Reading a minibinder interface, one variant at a time

The target is a polyketide cyclase/dehydrase/lipid transport protein from Actinomycetes, or possibly one domain of it: MSPRSRHLSIVIARPVADIYAFVADPANLPRWAPGLGTSVVHDGDDWYVETPQGRARVRFAPPNPFGVLDHEVLTPSGEVVHVPLRVIADGDGCEVVFTLRPAPGMSDADLDRDEALVTADLARLRQVLEGAAPADRARTGHGVGSDGDVSRPDLRP

The starting binder is a minibinder of 70 residues: HHVQFSWSMIQDIFKFAPFFSKEMRKRGVSEKEIKEAFREGVREIKKNPEKMRNFKKSIKEFIEEYMKRR

Here is the predicted structure of the unmutated complex.
Amino acid sequence: MSPRSRHLSIVIARPVADIYAFVADPANLPRWAPGLGTSVVHDGDDWYVETPQGRARVRFAPPNPFGVLDHEVLTPSGEVVHVPLRVIADGDGCEVVFTLRPAPGMSDADLDRDEALVTADLARLRQVLEGAAPADRARTGHGVGSDGDVSRPDLRP
Amino acid sequence: HHVQFSWSMIQDIFKFAPFFSKEMRKRGVSEKEIKEAFREGVREIKKNPEKMRNFKKSIKEFIEEYMKRR
Repeated sequence: MSPRSRHLSIVIARPVADIYAFVADPANLPRWAPGLGTSVVHDGDDWYVETPQGRARVRFAPPNPFGVLDHEVLTPSGEVVHVPLRVIADGDGCEVVFTLRPAPGMSDADLDRDEALVTADLARLRQVLEGAAPADRARTGHGVGSDGDVSRPDLRP
Repeated sequence: HHVQFSWSMIQDIFKFAPFFSKEMRKRGVSEKEIKEAFREGVREIKKNPEKMRNFKKSIKEFIEEYMKRR
């Protein structure tokens, strides 16, 4: 039986526009997807990850109002990965959907490994974005403040 | 032409590129040759999903085989 795509998601308590702007900037990749390394450079109209064996090009879909953050990585050895990535409004927050596309010959166990790595990346993305605005959340999120007891406050008018 | 790589496969390539360079440099291989050898190694390993799953082991084995025939 052929392996099928897996659509991994995470909900982030930040507006879609914030997630979109953060992910669309390839300079941010090392902060949430460090598996591509830490040497990300902008040269001309393109973004690259530098390796001892050459530059890998990272290219996102053109700016768009539909939450499309699909991108491709062209390695120095000529491999291309197409990564479908979408951001979707979820109330006042955002759902991020990362699609794992199985390569020919991959087993379910191979995909399980990929899923674990991507799940960690998505969790890191949430941590950075929710933590990267800690001043905003700290100023407004005083759950320990006036009603910072052991239970969730029951707010009734 | 439609080579579809998984996210972890690309991450493994990037993760072990510095390791490959360091090991080849220890063996006196020039930077130019290291670049070409790495491309060759990745091309060979990607033909076999089991080798791609065990990329670190596979790239180490490639280095030893490469040096024998060099």

The target site includes strands carrying Thr75, Glu79, Val80 and Val81, loops around Gln53, Ser77 and Met106, and a helical stretch bearing Asp110, Arg113, Asp114 and Asp121. All structures and binding effects here, however plausible, are computed rather than measured.

Each variant is made from, and compared with, the best design so far, called the reference. Substitutions are always in the binder. The first reference is the starting design, which has no reliable modelled position on the target.

Compare the variant carrying Phe14 to Asn, Phe38 to Leu and Pro49 to Ser with the reference: which binds more tightly?

Result: Neither; the predictions look about equivalent, and the reference stays. The substitutions fall in helices 1, 2 and 3, respectively. Neither design docks convincingly, so the tie says little about these positions.

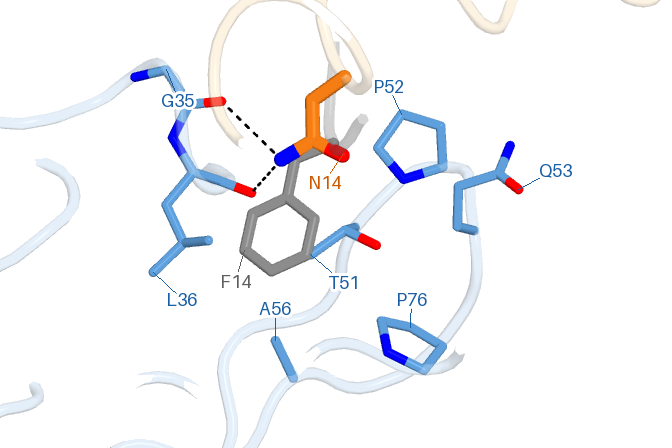
Phe14 to Asn, with the old side chain gray, the new one orange, and target residues including Leu36, Thr51 and Gln53 blue. The close-ups each come from a single predicted structure, whose polar contacts are dashed; the text counts only contacts that most of the models share.

Could you help me understand how Gln11 to Lys affects recognition of the target?

Result: Predicted recognition suffers. Helix 1 gains a positive charge, but with neither design placed reliably, no contacts explain the decline.

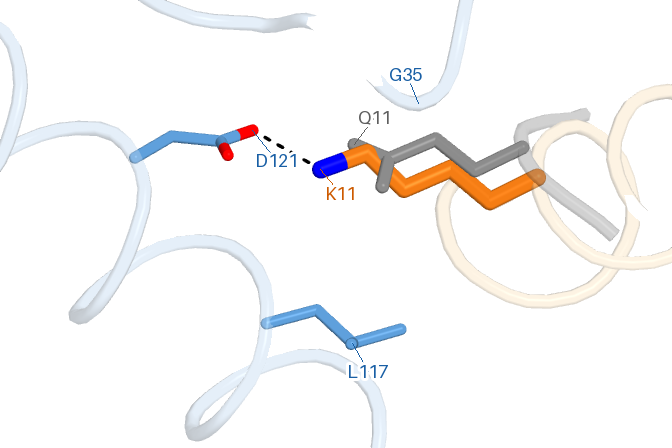
Gln11 to Lys, with target Gly35, Leu117 and Asp121.

Is binding enhanced by Pro49 to Thr?

Result: No, it is predicted to be diminished. Losing proline's rigid ring may alter helix 3, though there is still no dependable complex in which to check this.

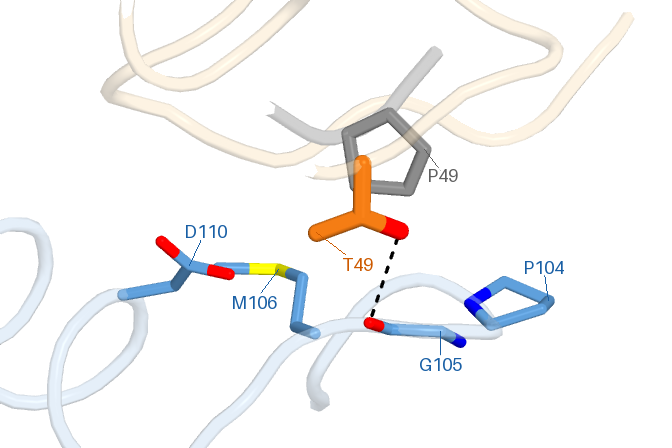
Pro49 to Thr, with target Pro104, Gly105 and Met106.

Could you let me know whether Arg39 to Asn is likely to hurt the interaction?

Result: No, it is expected to help, and this variant becomes the reference. The binder now takes a well-defined position, with Asn39 in helix 2 hydrogen bonding to target Gln53 and resting against target Pro76 and Ser77. A short, neutral amide seems to fit these loops better than a long, charged arginine.

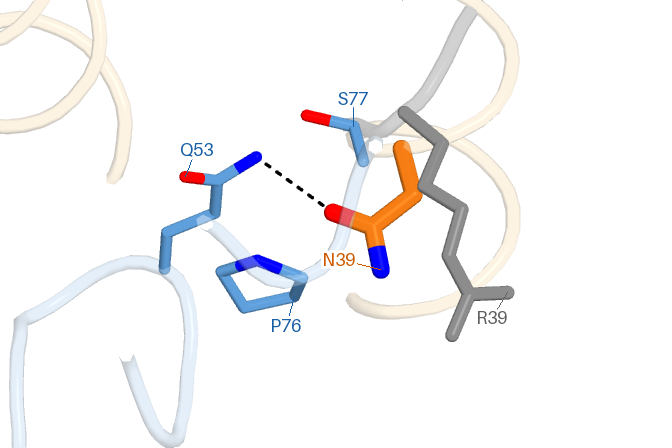
Arg39 to Asn, with target Gln53, Pro76 and Ser77.

Would Asn39 to Gln leave the binder binding any differently from the reference?

Result: Yes, more weakly in the prediction, so Asn39 stays. Glutamine keeps the amide but adds a methylene group, and the docking becomes uncertain again. Reach therefore appears to matter for bonding to target Gln53 while fitting against Pro76 and Ser77.

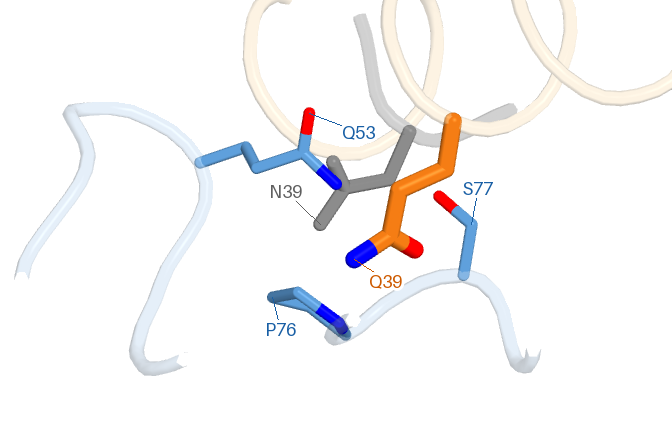
Asn39 to Gln, with target Gln53, Pro76 and Ser77.

In your opinion, does Val42 to Thr push affinity up or down?

Result: Predicted affinity goes sharply down. Val42 in helix 2 lies against target Ser77, whereas the variant has no settled placement. Threonine is similar in size but trades a methyl for a hydroxyl, which suggests that this position needs a nonpolar surface.

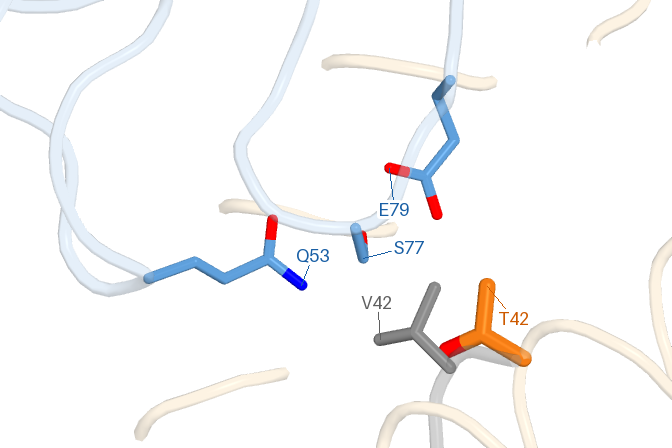
Val42 to Thr, with target Gln53, Ser77 and Glu79.

Compare the variant carrying Gln11 to Phe and Arg53 to Asp with the reference: which binds more tightly?

Result: The reference does, by a wide predicted margin. Its Gln11 touches target Gly35 and Leu117, and its Arg53, in helix 3, hydrogen bonds to the backbone of target Gly105. The variant cannot be placed reliably. Aromatic bulk, charge reversal near target Asp110, or both could be responsible.

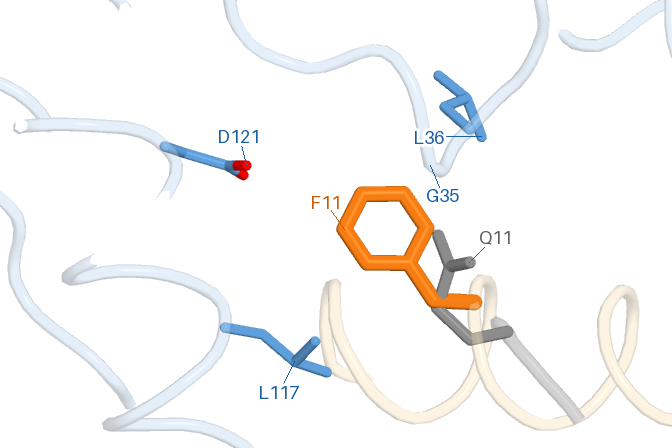
Gln11 to Phe, with target Gly35, Leu36 and Leu117.

Could you explain what Ser8 to Gln does to recognition of the target?

Result: Modelled recognition suffers greatly. Ser8 in helix 1 sits against target Arg113 and hydrogen bonds to target Asp114 through both backbone and side chain. With glutamine, no clear binding arrangement emerges, probably because so close an approach leaves little room for a longer residue.

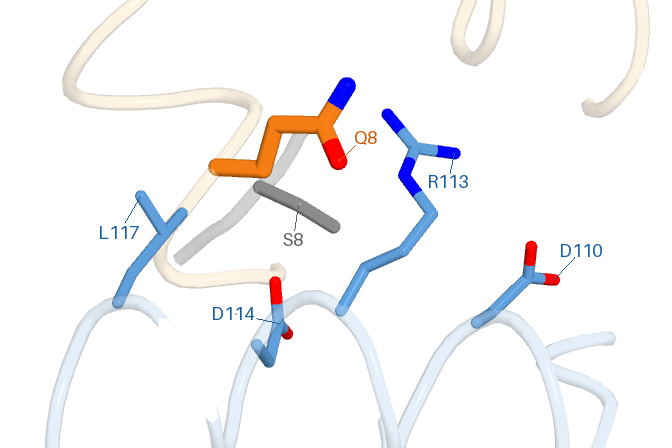
Ser8 to Gln, with target Arg113, Asp114 and Leu117.

Is binding enhanced by Ile10 to Thr together with Arg43 to Met?

Result: No, predicted binding is greatly diminished. In the reference, Ile10 in helix 1 covers target Thr75, Glu79 and Val81, while Arg43 in helix 2 meets target Ser77. The variant docks unconvincingly. Poorer hydrophobic packing on the strands is a plausible cause, but the two substitutions cannot be separated here.

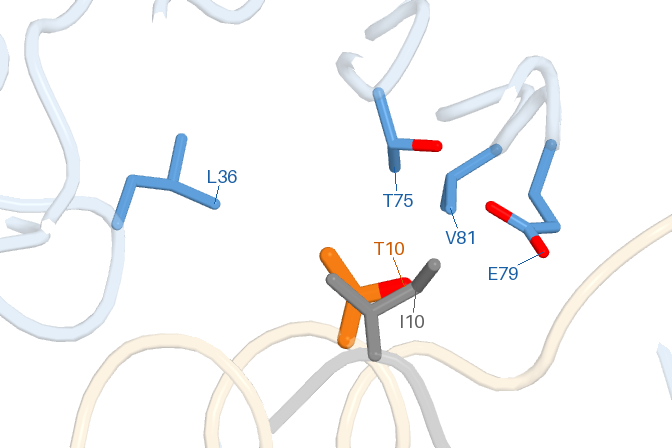
Ile10 to Thr, with target Thr75, Glu79 and Val81.

Could you tell me whether Phe14 to Leu with Val42 to Lys is likely to hurt the interaction?

Result: Yes, it is predicted to hurt badly. The reference's Phe14 spreads across target Leu36, Thr51, Pro52, Gln53 and Thr75, and its Val42 meets target Ser77; the variant has no trustworthy placement. Leucine offers less surface, and lysine brings charge to a position already sensitive to threonine, so either could contribute.

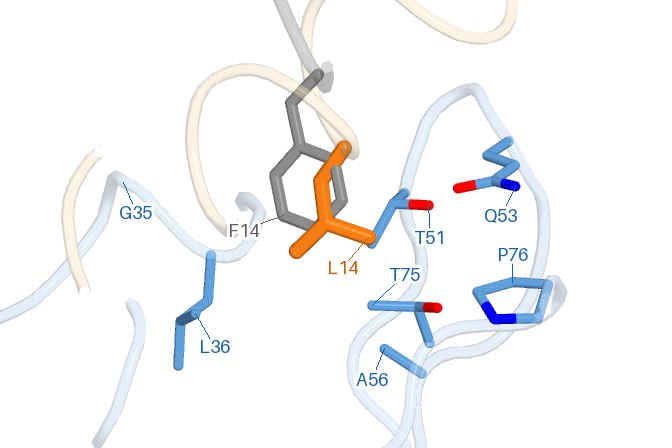
Phe14 to Leu, with target Leu36, Thr51, Gln53 and Thr75.

Would Ser6 to Ile, Ala17 to Ile and Pro18 to Val together make the binder bind any differently?

Result: Yes, it is expected to bind far more weakly. In the reference, Ser6 in the opening loop touches target Met106, while Ala17 and Pro18 in helix 1 lie against target Pro52. Branched replacements may crowd these contacts or reshape the backbone, but the variant's position is too uncertain to tell.

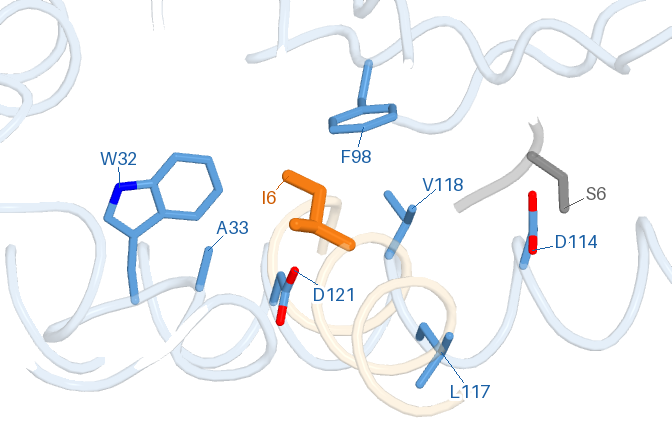
Ser6 to Ile, with the variant laid onto the reference's pose and target residues including Phe98, Asp114 and Val118.

I'd welcome your opinion: does Gln4 to His with Phe14 to Ala push affinity up or down?

Result: Down, according to the prediction. In the opening loop, Gln4 contacts target His82 and bonds to its backbone; His4 does both with target Arg101 instead, still touching Ala103. Ala14 only grazes target Gly35, Leu36, Thr51 and Pro52, in the region the ring fills in the reference. Binder Trp7 also loses target Val81, and binder Ile10 trades target Glu79 for Leu36. The missing ring may explain the decline, though its effect is not isolated.

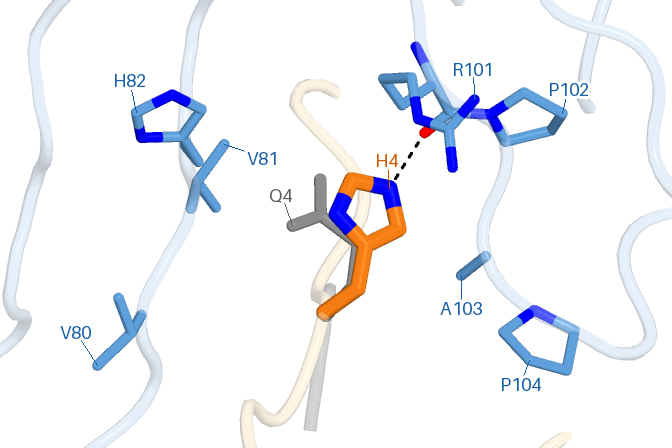
Gln4 to His, with target His82, Arg101 and Ala103.

Compare the Ile10 to Ala variant with the reference: which binds more tightly?

Result: The reference does, and the computed gap is large. Alanine removes most of the side chain that meets target Thr75, Glu79 and Val81, and the binder no longer docks reliably. This points to a need for hydrophobic bulk, consistent with the earlier variant containing Thr10.

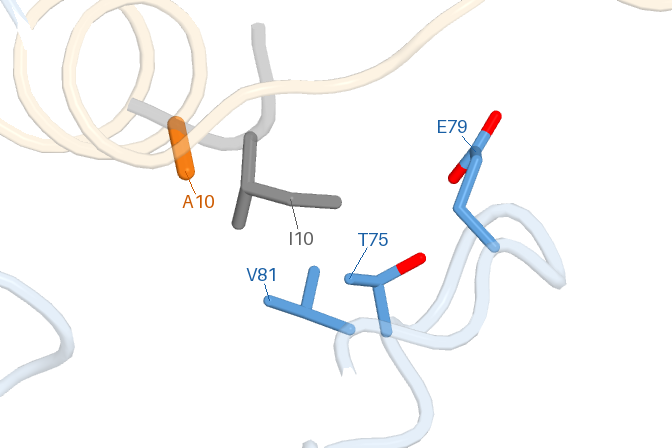
Ile10 to Ala, with target Thr75, Glu79 and Val81.

Could you help me understand how Phe5 to Ile with Phe38 to Tyr affects recognition?

Result: Predicted recognition improves, and both substitutions enter the reference. Ile5 keeps the opening loop's contact with target Glu79 and its backbone hydrogen bond with Val80, and adds packing against Val81, a natural partner for an aliphatic side chain. Tyr38 rests on target Gln53, as phenylalanine does. Elsewhere, binder Trp7 gains a hydrogen bond to target Asp121, Met9 reaches target Met106, Ile10 trades target Glu79 for Val73, and Phe14 loses target Pro52. The interface seems to resettle, and neither substitution can take sole credit.

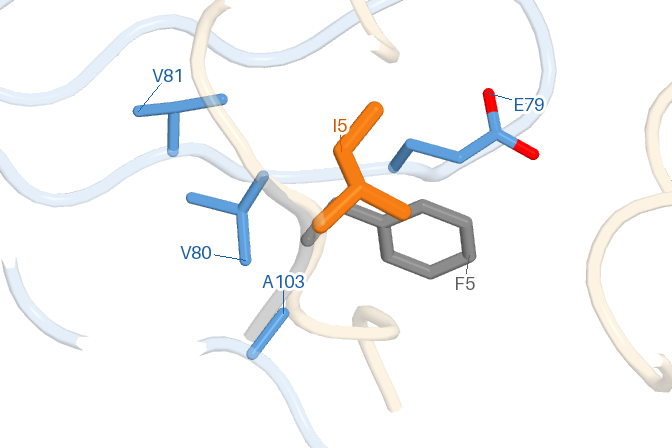
Phe5 to Ile, with target Glu79, Val80 and Val81.

Is binding enhanced by Met9 to Gln?

Result: Yes, predicted binding is greatly enhanced, and Gln9 is carried forward. Met9 in helix 1 leans on target Met106, whereas Gln9 only brushes target Ala103 and Met106. Binder Phe14 gains target Ala56, and binder Ile5 loses target Val81. These small shifts do not explain so large a gain; perhaps a polar residue better suits the interface's edge.

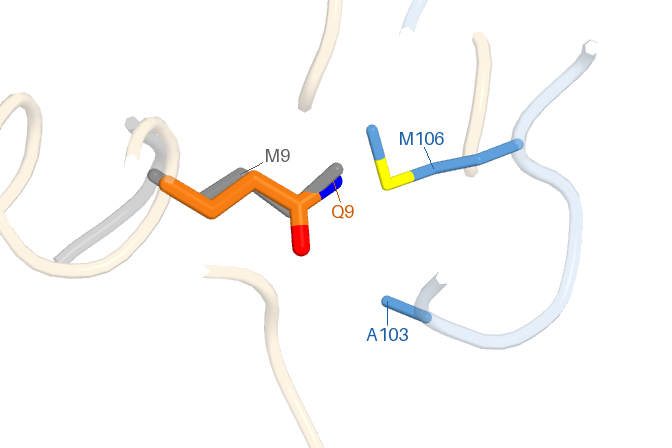
Met9 to Gln, with target Ala103 and Met106.

Could you let me know whether Phe14 to Asp is likely to hurt the interaction?

Result: Yes, the predicted harm is severe. Phe14 nestles among target Leu36, Thr51, Gln53, Ala56 and Thr75, and with aspartate the binder has no clear placement. A small, charged group is probably costly to bury on this uncharged patch. The earlier tie involving Asn14 comes from a binder with no defined interface to lose.

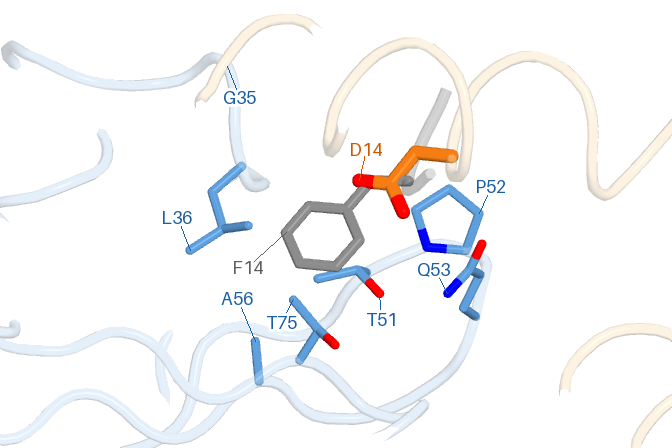
Phe14 to Asp, with target Leu36, Thr51, Ala56 and Thr75.

Would Trp7 to Arg, Phe16 to Ser and Lys46 to Ala together make the binder bind any differently?

Result: Yes, it is predicted to bind more strongly, and all three are kept. In helix 1, Arg7 gives up tryptophan's packing against target Leu36, Val81, Val83 and Phe98, but still touches Val118 and bonds through its own backbone to Asp114. The hydrogen bond to target Asp121 becomes a salt bridge, which may offset the lost packing. Binder position 16 makes no lasting target contact with either residue. In helix 2, Ala46 still touches target Glu79 but lacks lysine's salt bridge.

Elsewhere, binder Ile5 regains target Val81 and Pro49 meets target Pro104, while binder Val3 loses its backbone bond with target Gly78 and Phe14 loses target Ala56. The gain cannot be assigned to any one substitution.

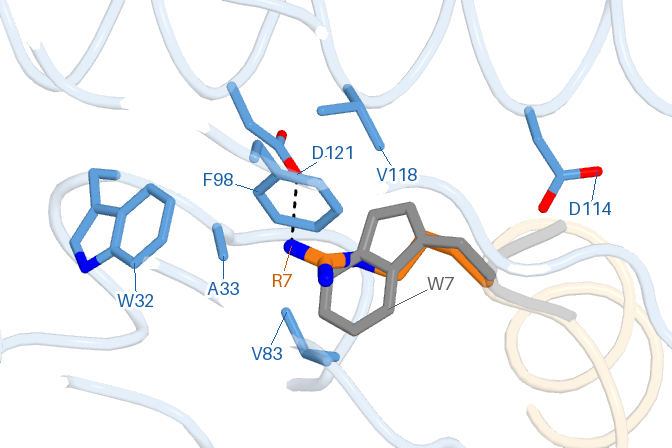
Trp7 to Arg, with target Phe98, Asp114, Val118 and Asp121.

The best design overall carries Ile5, Arg7, Gln9, Ser16, Tyr38, Asn39 and Ala46, and is predicted to bind far better than the start: HHVQISRSQIQDIFKSAPFFSKEMRKRGVSEKEIKEAYNEGVREIAKNPEKMRNFKKSIKEFIEEYMKRR

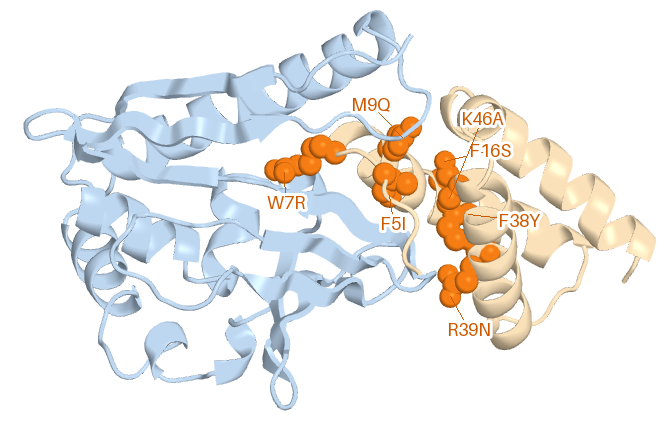
The whole final complex, with the target pale blue, the binder pale orange, and side chains that differ from the start as orange spheres.

For this target, the predictions favor a hydrophobic centre on binder helix 1: Ile10 against target Val73, Thr75 and Val81, and an aromatic Phe14 against target Leu36, Thr51, Gln53 and Thr75. Alongside it, binder Val3 and Ile5 pair their backbones with target Val80. On helix 2, the predictions favor the short amide of Asn39 for target Gln53 and the nonpolar Val42 beside target Ser77.

Against the target's charged helix, the favored design is polar. Its small Ser8 bonds to target Asp114, while its Arg7, Asp12 and Arg53 form modelled salt bridges with target Asp121, Arg113 and Asp110, respectively, although none of those bridges is tested alone. At the edge, glutamine is preferred to methionine at binder position 9.

The predictions argue against shrinking binder position 10, putting an acid at 14, lengthening 8 or 39, and making 42 polar. They favor side chains whose length and polarity match the patch beneath them, and even one extra methylene group can spoil that match.